A protein surface that mixes charged groups with aromatic rings sets a binder two tasks at once. It must cover nonpolar atoms closely, and it must compensate each polar group it buries for the water displaced. Here the surface is formed by strands and loops of a YugN-like family protein from Paenibacillus, and the binder is a helical miniprotein of 63 residues. Every structure and outcome below comes from computational prediction, with nothing measured in a laboratory.

The target sequence: MIVENTGLDGLQSDLAYLDEAAEKVGFIRWQWEYYRATYDYKIEYNNSDYYLRINTRVVEGKLERPDTVLAIEAVYMGRATFPHGLEYESEIPAMVMKTANHKLTELKELLEA

The starting binder sequence: DNELEKIAKKYNLRDEDEREAFVKEVYGYAEYVKDQYGLSKVQFYQLFDYYSYRIGDILKALQ

This is the structural model for those sequences.
């Protein structure tokens, strides 16, 4: 599920500032290669794991310096599948969505401060 | 799946510049698939996340 109207799409931040803000809210950064990273927030509900995922792209260069600029491209949610990945066909429970929206608001406030 | 291995074979992945070219070609292929099959935004990011993961696996295998 794509999370729309978050106010985060297109927002840019230095890696150091984004990591700090994301960590304060509870996100964990995943880096699978030099040009993109995701920030994930795990929500456990009714014996299922859901992830709120923020996809970012390096604006210029490689993801290797504290002053590397990242741009948020999309915010989406899915249910975790074994052994890895998200599936997006499951309905996101209202309580999970409420938690996700709260965390997105917290993150946005930190990034705008 | 098999397409990413075909792409990887075109490059000497122990060379940093060729690793960069490999990564760029994989993401270019993801854009091609999006356009060819008319993927939605969600389907594209699902594919994109998978390819990012596969890039990591392929590069780890060099160690």
């Amino acid at each position: 599920m794509i999370v729309e109207n978050t106010g985060l799409d297109g927002l840019q931040s230095d890696l150091a500032y984004l990591d700090e803000a994301a960590e304060k809210v509870g996100f964990i950064r995943w880096q699978w290669e030099y040009y993109r990273a995701t920030y994930d927030y795990k929500i456990e509900y009714n014996n299922s794991d859901y992830y709120l995922r923020i996809n970012t792209r390096v604006v210029e260069g490689k993801l290797e310096r504290p002053d590397t600029v990242l741009a948020i491209e999309a915010v989406y949610m899915g249910r975790a599948t074994f052994p890895h990945g998200l599936e997006y066909e499951s309905e996101i429970p209202a309580m999970v969505m409420k938690t996700a929206n709260h965390k997105l608001t917290e993150l946005k406030e930190l990034l705008e401060a | 799946d098999n397409e990413l291995e075909k792409i990887a074979k075109k490059y000497n992945l122990r060379d940093e510049d060729e690793r960069e070219a490999f990564v760029k070609e994989v993401y270019g292929y993801a854009e091609y698939v999006k356009d060819q099959y008319g993927l939605s935004k969600v389907q594209f990011y699902q594919l994109f996340d998978y390819y990012s993961y596969r890039i990591g696996d392929i590069l780890k295998a060099l160690q």

The first design swaps Phe48→Ile in the binder's third helix. The starting binder has no reliable placement on the target, so the phenylalanine has no assignable partners. The variant ranks far better and becomes the best design so far. Ile48 rests against the target's Arg36, which suggests that a compact, branched side chain fits beside the arginine where a ring does not.

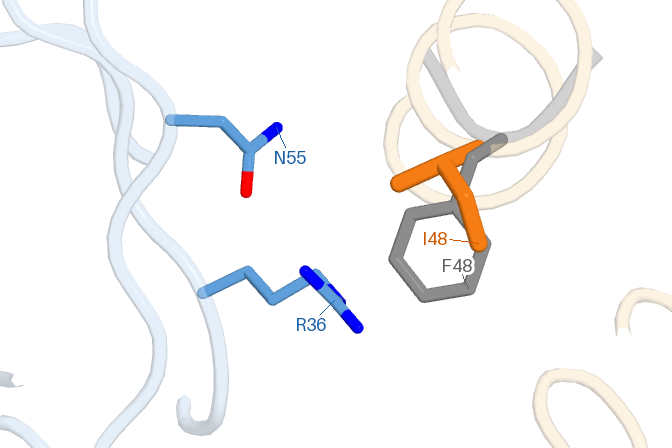
Phe48→Ile, with the old side chain in gray, the new one in orange, and the target's Arg36 and Asn55 in blue. These views use one predicted model apiece and draw its polar contacts as dashes; the discussion ignores those that don't recur across predictions.

With Ile48 in place, the next design combines Glu20→Ile and Val23→Lys in the second helix, where both original residues lie against the target's Tyr35. The modelled interface deteriorates sharply, and the swaps are dropped. No dependable pose remains to inspect, but removing an acid and putting a charge in place of valine may spoil the fit around this loop.

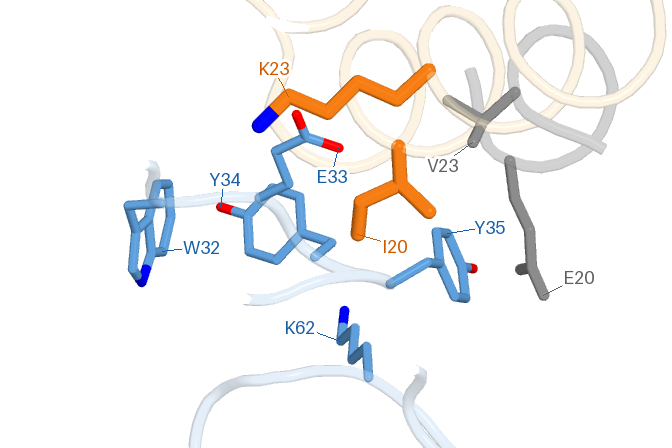
Glu20→Ile and Val23→Lys beside target residues Trp32 to Tyr35 and Lys62.

Tyr27→Asn comes together with Gly56→Trp. The binder's Tyr27 hydrogen-bonds to the target's Glu33 and leans on both Glu33 and Arg36, while Gly56 only grazes the target's Trp32. This design ranks far worse. Its placement becomes uncertain, perhaps because asparagine cannot match the tyrosine's reach, or because tryptophan finds too little room.

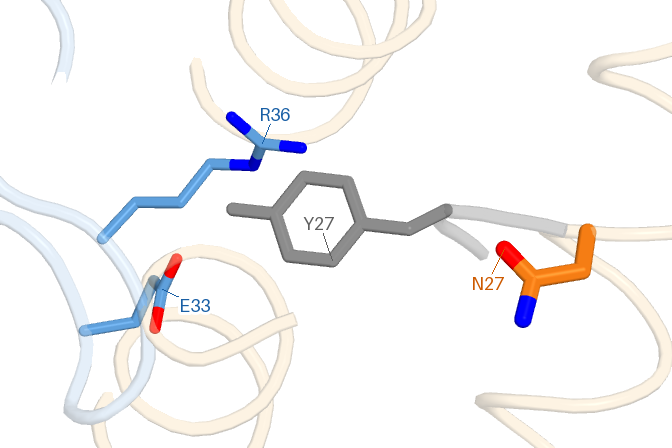
Tyr27→Asn, overlaid on the earlier pose, with the target's Glu33 and Arg36.

Another design pairs Glu20→Arg with Ile48→Ala, changing residues that touch the target's Tyr35 and Arg36, respectively. It is predicted to bind far more weakly. Arg20 meets the target's Tyr34 and Lys62, bringing two positive charges close. Ala48 keeps no steady partner, and the binder's Ile55 parts from the target's Glu33. Repulsion and lost packing probably both contribute.

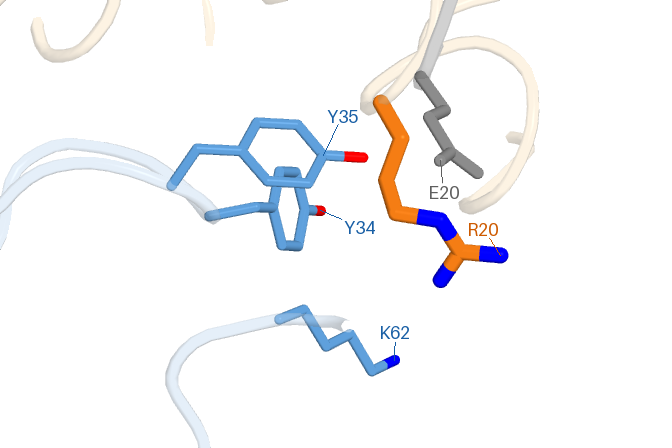
Glu20→Arg near the target's Tyr34, Tyr35 and Lys62.

Tyr45→Gln stands alone. This third-helix tyrosine lies across the target's strand residues Asn55, Glu73, Ala74 and Tyr76, and hydrogen-bonds to Glu73. The swap is expected to hurt greatly. The binder no longer settles into a credible pose. Glutamine can also form hydrogen bonds, so the ring's breadth and reach appear to be what is missing.

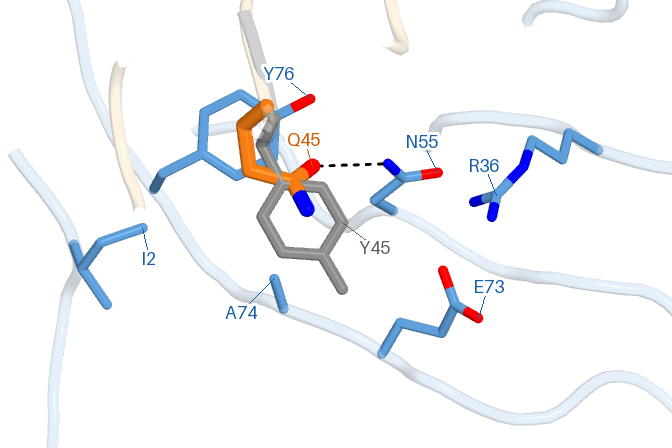
Tyr45→Gln among the target's Asn55, Glu73, Ala74 and Tyr76.

Further along that helix come Asp49→Trp and Ser52→Lys. The aspartate forms a salt bridge with the target's Arg53 and hydrogen bonds with its Tyr76 and Tyr88, and the serine touches its Trp32. The design scores far below the best so far. Its contacts cannot be assigned, but exchanging an acid for a bulky ring and adding a positive charge plausibly suits this arginine-bearing surface poorly.

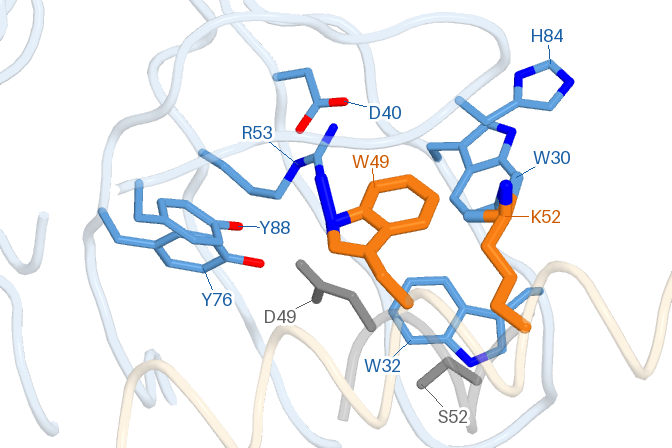
Asp49→Trp and Ser52→Lys with the target's Trp32, Arg53, Tyr76 and Tyr88.

Tyr27→Asn then returns alongside Tyr45→Lys, replacing the rings that hydrogen-bond to the target's Glu33 and Glu73. The pair ranks far worse. No trustworthy pose emerges. Although lysine could in principle pair with Glu73, that prospect seems insufficient to make up for two aromatic side chains.

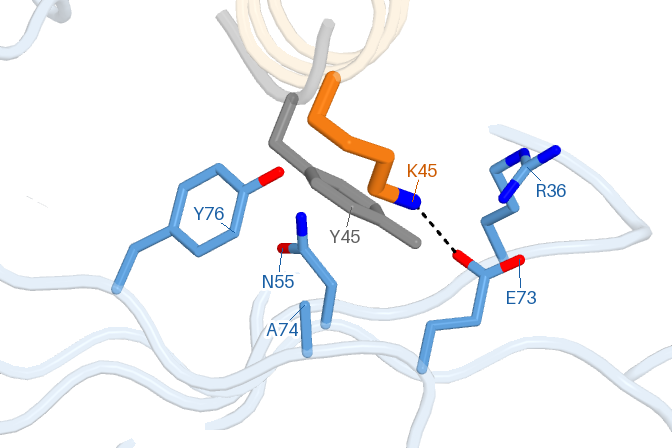
Tyr45→Lys with the target's Arg36, Asn55, Glu73 and Tyr76.

The next swaps are Tyr45→Arg, over the target's strands, and Ser52→Met, beside its Trp32. The modelled interface deteriorates. Arg45 forms a salt bridge with the target's Glu73 and still touches Ala74 and Tyr76, but it also approaches the positive Arg36. Met52 reaches the target's Gln31, Arg36, Ala37 and Thr38. Repulsion may offset the new salt bridge, though the methionine's share is unknown.

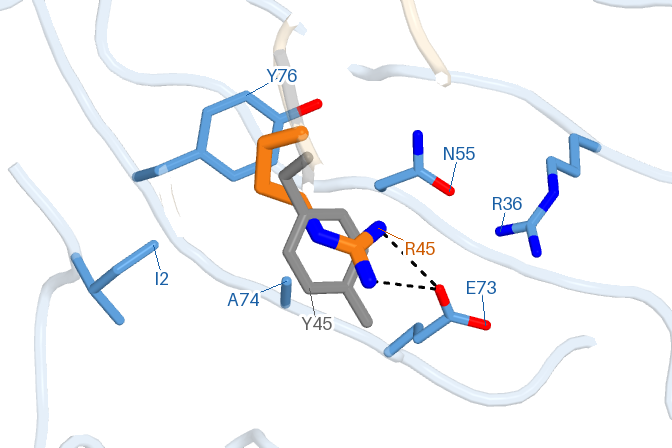
Tyr45→Arg with the target's Arg36, Glu73, Ala74 and Tyr76.

Asp49→Ser and Ser52→Leu alter the binder's partners for the target's Arg53 and Trp32. This design ranks worse. Ser49 holds Arg53 by a hydrogen bond in place of the salt bridge, while Leu52 spreads over target residues Gln31 to Glu33 and Arg36 to Thr38. The binder's Tyr45 also loses its hydrogen bond to the target's Glu73. The added packing apparently does not repay the weakened polar interactions.

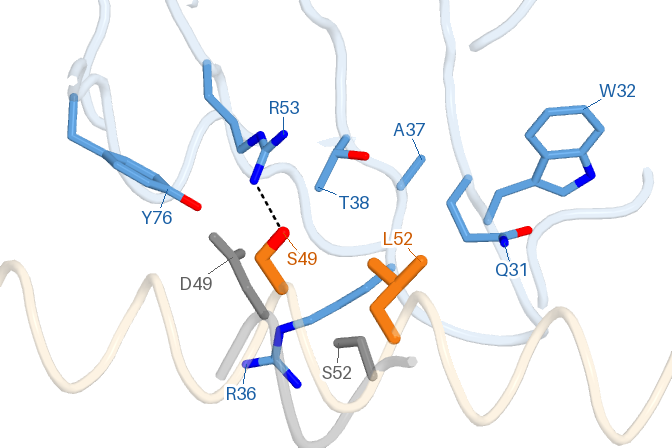
Asp49→Ser and Ser52→Leu with the target's Trp32, Arg36, Thr38 and Arg53.

Val42→Leu and Tyr53→Phe follow, both in the third helix. Val42 sits among the target's Met1, Ile2 and Tyr88, and Tyr53 lies against its Trp32. The design is predicted to bind far more tightly, and both swaps join Ile48 in the best design so far. The new residues keep the same partners, but the second helix adjusts: Arg19 gains a hydrogen bond to the target's Tyr34, and Glu20 moves from the target's Tyr35 to Tyr34. Leucine may fill its niche better and reseat the binder, although this pair alone cannot assign the credit.

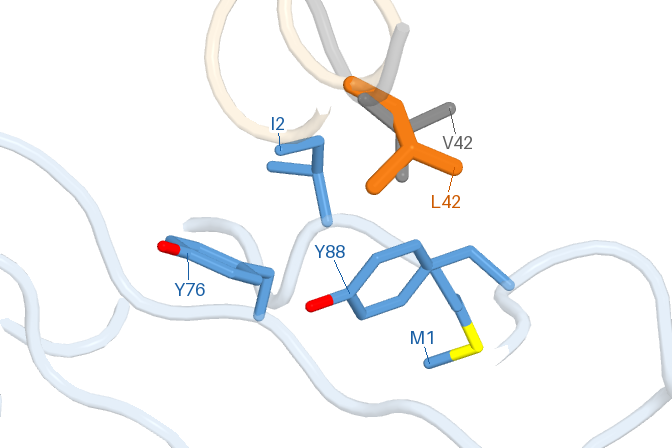
Val42→Leu among the target's Met1, Ile2, Tyr76 and Tyr88.

On this background, Leu59→Met changes a residue near the binder's C-terminus that touches the target's Tyr34. It scores below the best design so far. Methionine makes no lasting contact, and the binder's Val23 loses the target's Glu33. A flexible, unbranched chain may sit less securely against the ring.

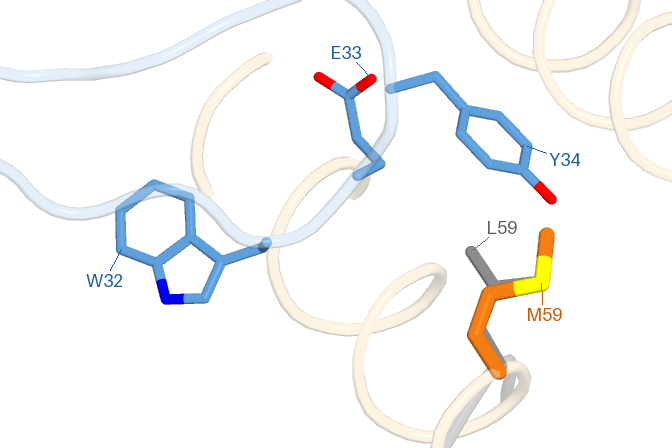
Leu59→Met beside the target's Trp32, Glu33 and Tyr34.

Lys24→Tyr and Leu59→Asn replace residues lying against the target's Tyr35 and Tyr34, respectively. Together they are expected to hurt considerably. Tyr24 finds no consistent partner, and Asn59 merely brushes the target's Trp32 and Glu33. Reduced cover for both target tyrosines is the likely cost.

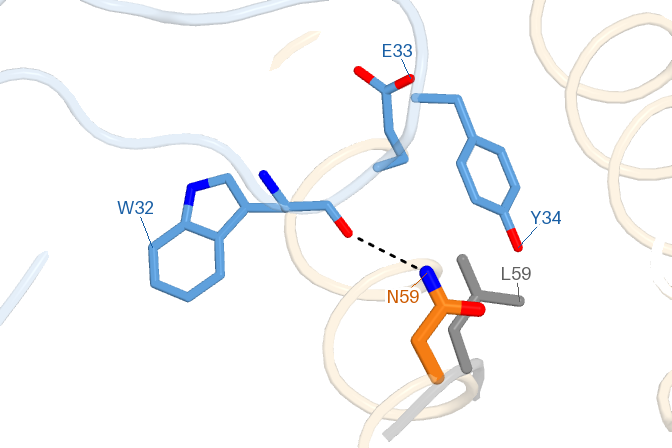
Leu59→Asn beside the target's Trp32, Glu33 and Tyr34.

Leu42→Phe and Leu59→Arg exchange the leucines at the target's N-terminal niche and at its Tyr34. The design ranks far worse. Phe42 adds the target's Tyr76 to its neighbors and Arg59 still touches Tyr34, but the binder's Glu20 leaves the target's Tyr34 and Lys62 for Tyr35. Either the larger ring or the new charge could be disturbing the second helix's fit.

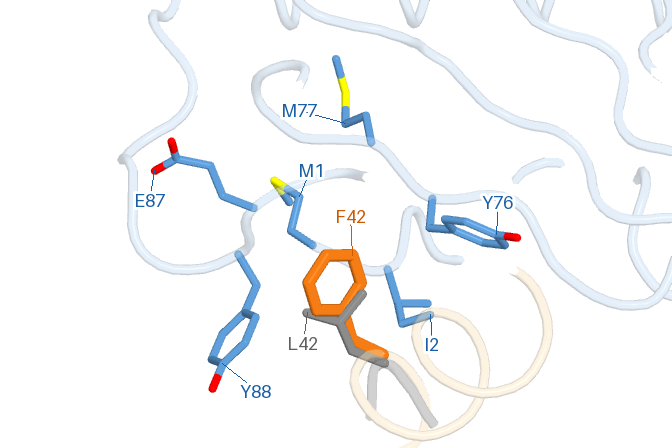
Leu42→Phe among the target's Met1, Ile2, Tyr76 and Tyr88.

Leu42→Val restores the original residue against the target's Met1, Ile2 and Tyr88 while retaining the binder's Phe53. The modelled interface deteriorates greatly. Valine touches the same residues, yet the binder's Arg19 and Glu20 lose the target's Tyr34. This isolates Leu42 as important to the earlier gain, and suggests that one extra carbon can influence how a neighboring helix sits.

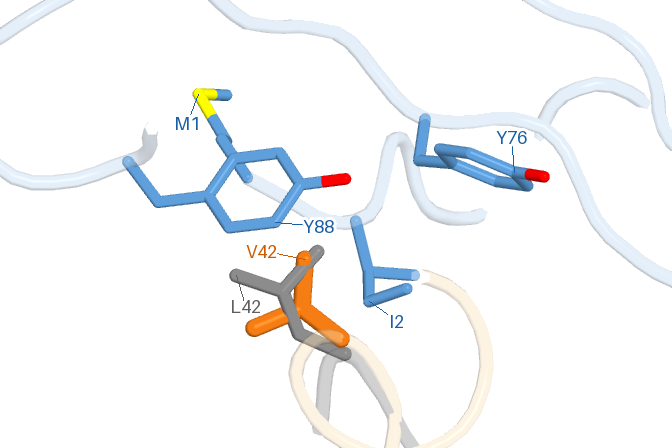
Leu42→Val among the target's Met1, Ile2, Tyr76 and Tyr88.

Glu20→Ala shortens a side chain that now touches the target's Tyr34 and forms a salt bridge with its Lys62. The variant is predicted to bind much more weakly. Alanine still reaches Tyr34, but Lys62 loses its bridges to both binder position 20 and the binder's Glu16. Charge pairing therefore seems central to the glutamate's role.

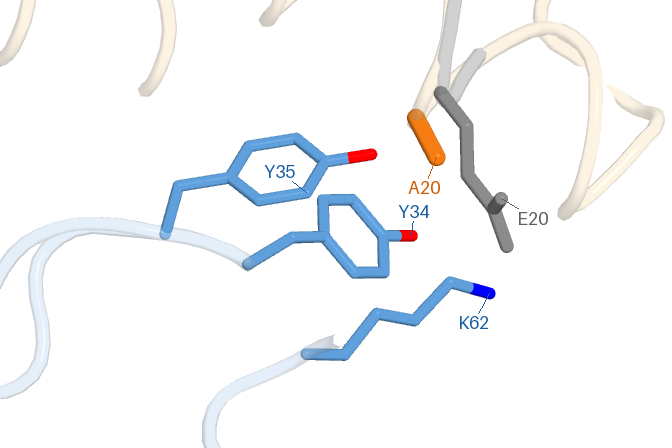
Glu20→Ala near the target's Tyr34, Tyr35 and Lys62.

Tyr27→Ser and Leu42→Met change the ring beside the target's Glu33 and Arg36 and the leucine beside its N-terminus. The design scores far below the best so far. Met42 keeps leucine's partners and adds the target's Tyr76, whereas Ser27 only skims the target's Arg57. The missing ring and its hydrogen bond offer the simpler explanation, but methionine may share the blame.

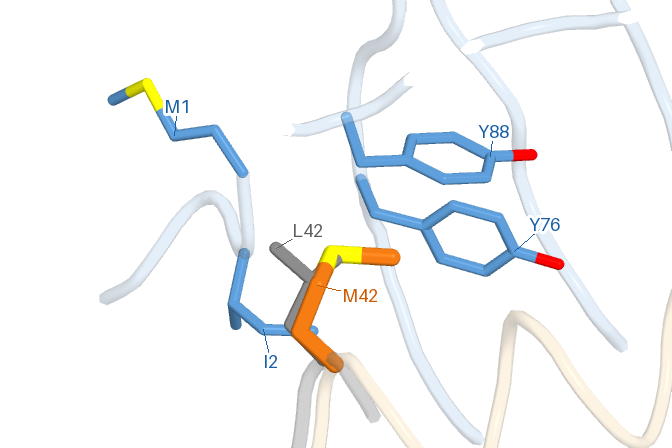
Leu42→Met among the target's Met1, Ile2, Tyr76 and Tyr88.

Tyr45→Lys and Asp49→Lys put amines where the binder hydrogen-bonds to the target's Glu73 and pairs with its Arg53. This design ranks far worse. The binder cannot be placed with confidence, plausibly because it loses a broad ring and turns a positive charge toward the arginine.

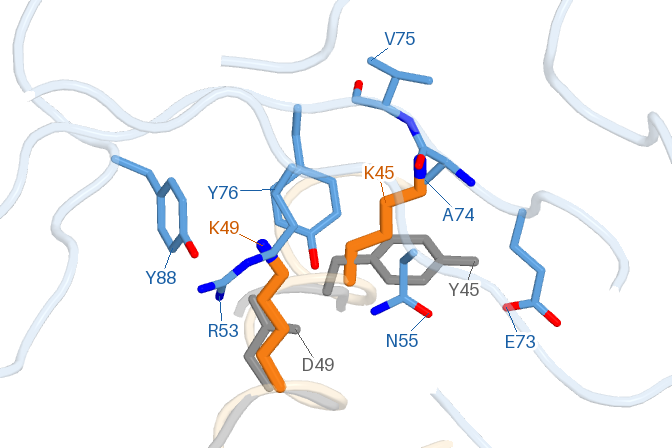
Tyr45→Lys and Asp49→Lys, overlaid on the earlier pose, with the target's Arg53, Asn55, Glu73 and Tyr76.

Ala30→Ile accompanies Leu59→Phe. The alanine, in the second helix, has no regular contact with the target, while the leucine rests on the target's Tyr34. The modelled interface improves, and both swaps are carried forward. Ile30 still lacks a target partner and Phe59 still meets Tyr34, so the contacts alone do not explain the gain. Ring-to-ring packing may help, or isoleucine may firm up the binder itself.

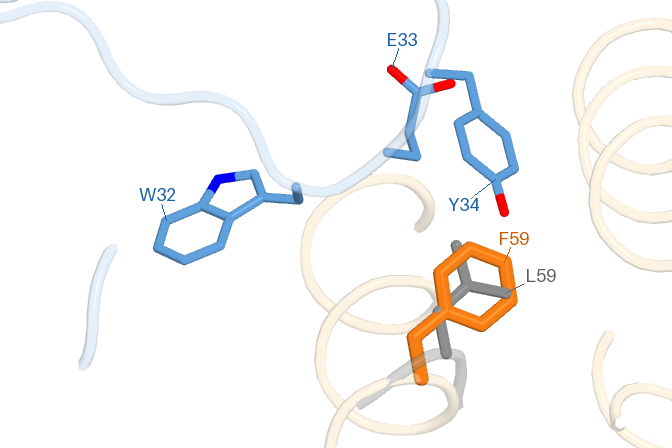
Leu59→Phe beside the target's Trp32, Glu33 and Tyr34.

Lys41→Met and Asp49→Phe make two charged positions nonpolar. Lys41 touches the target's Ile2 and pairs with its Asp9, while Asp49 pairs with the target's Arg53 and hydrogen-bonds to its Asn55 and Tyr76. The design is predicted to bind far more weakly. Met41 scarcely reaches Ile2, Phe49 lies against the target's Thr38, Arg53 and His84, and the binder's Tyr45 loses its hydrogen bond. Nonpolar contact appears to be a poor substitute for these salt bridges.

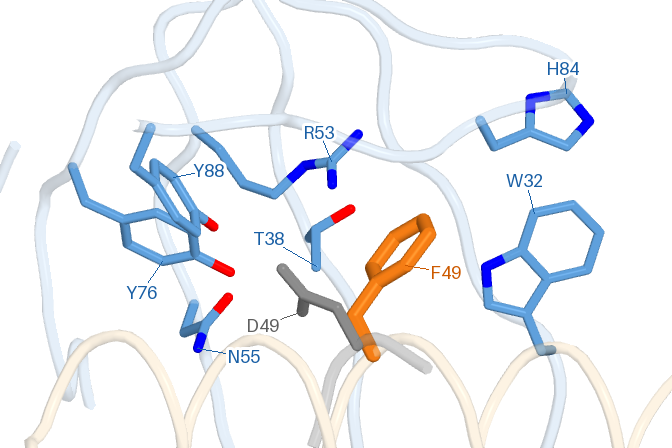
Asp49→Phe with the target's Thr38, Arg53, Asn55, Tyr76 and His84.

The best design overall carries Ala30→Ile, Val42→Leu, Phe48→Ile, Tyr53→Phe and Leu59→Phe. It ranks far better than the start, and its interface is predicted with confidence.

Its sequence: DNELEKIAKKYNLRDEDEREAFVKEVYGYIEYVKDQYGLSKLQFYQLIDYYSFRIGDIFKALQ

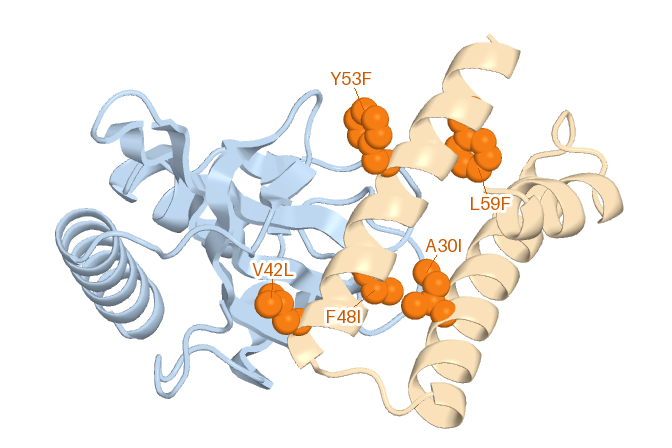
The whole final complex, with the target in pale blue, the binder in pale orange, and side chains that differ from the start as orange spheres.

The predictions favor a binder whose third helix combines closely sized nonpolar residues with matched polar ones. Leucine at 42 suits the target's Met1, Ile2 and Tyr88, and isoleucine at 48 suits its Arg36. Tyrosine at 45 covers the target's strands and hydrogen-bonds to its Glu73. On the second helix, glutamate at 20 answers the target's Lys62. Single swaps support each of these choices.

Paired swaps give less direct support for aspartate at 49 facing the target's Arg53, lysine at 41 facing its Asp9, and tyrosine at 27 against its Glu33 and Arg36. The target's aromatic loop, Trp32 to Tyr35, is covered by binder residues including Arg19, Val23, Lys24, Phe53 and Phe59, with leucine also serviceable at 59.

The predictions disfavor removing the binder's tyrosine rings at 27 and 45, trading its salt bridges for nonpolar bulk, and placing positive charges beside the target's Arg36, Arg53 or Lys62. A side chain that touches more of the target does not necessarily make a better design, since the favored ones preserve the hydrogen bonds and charge pairs along both helices.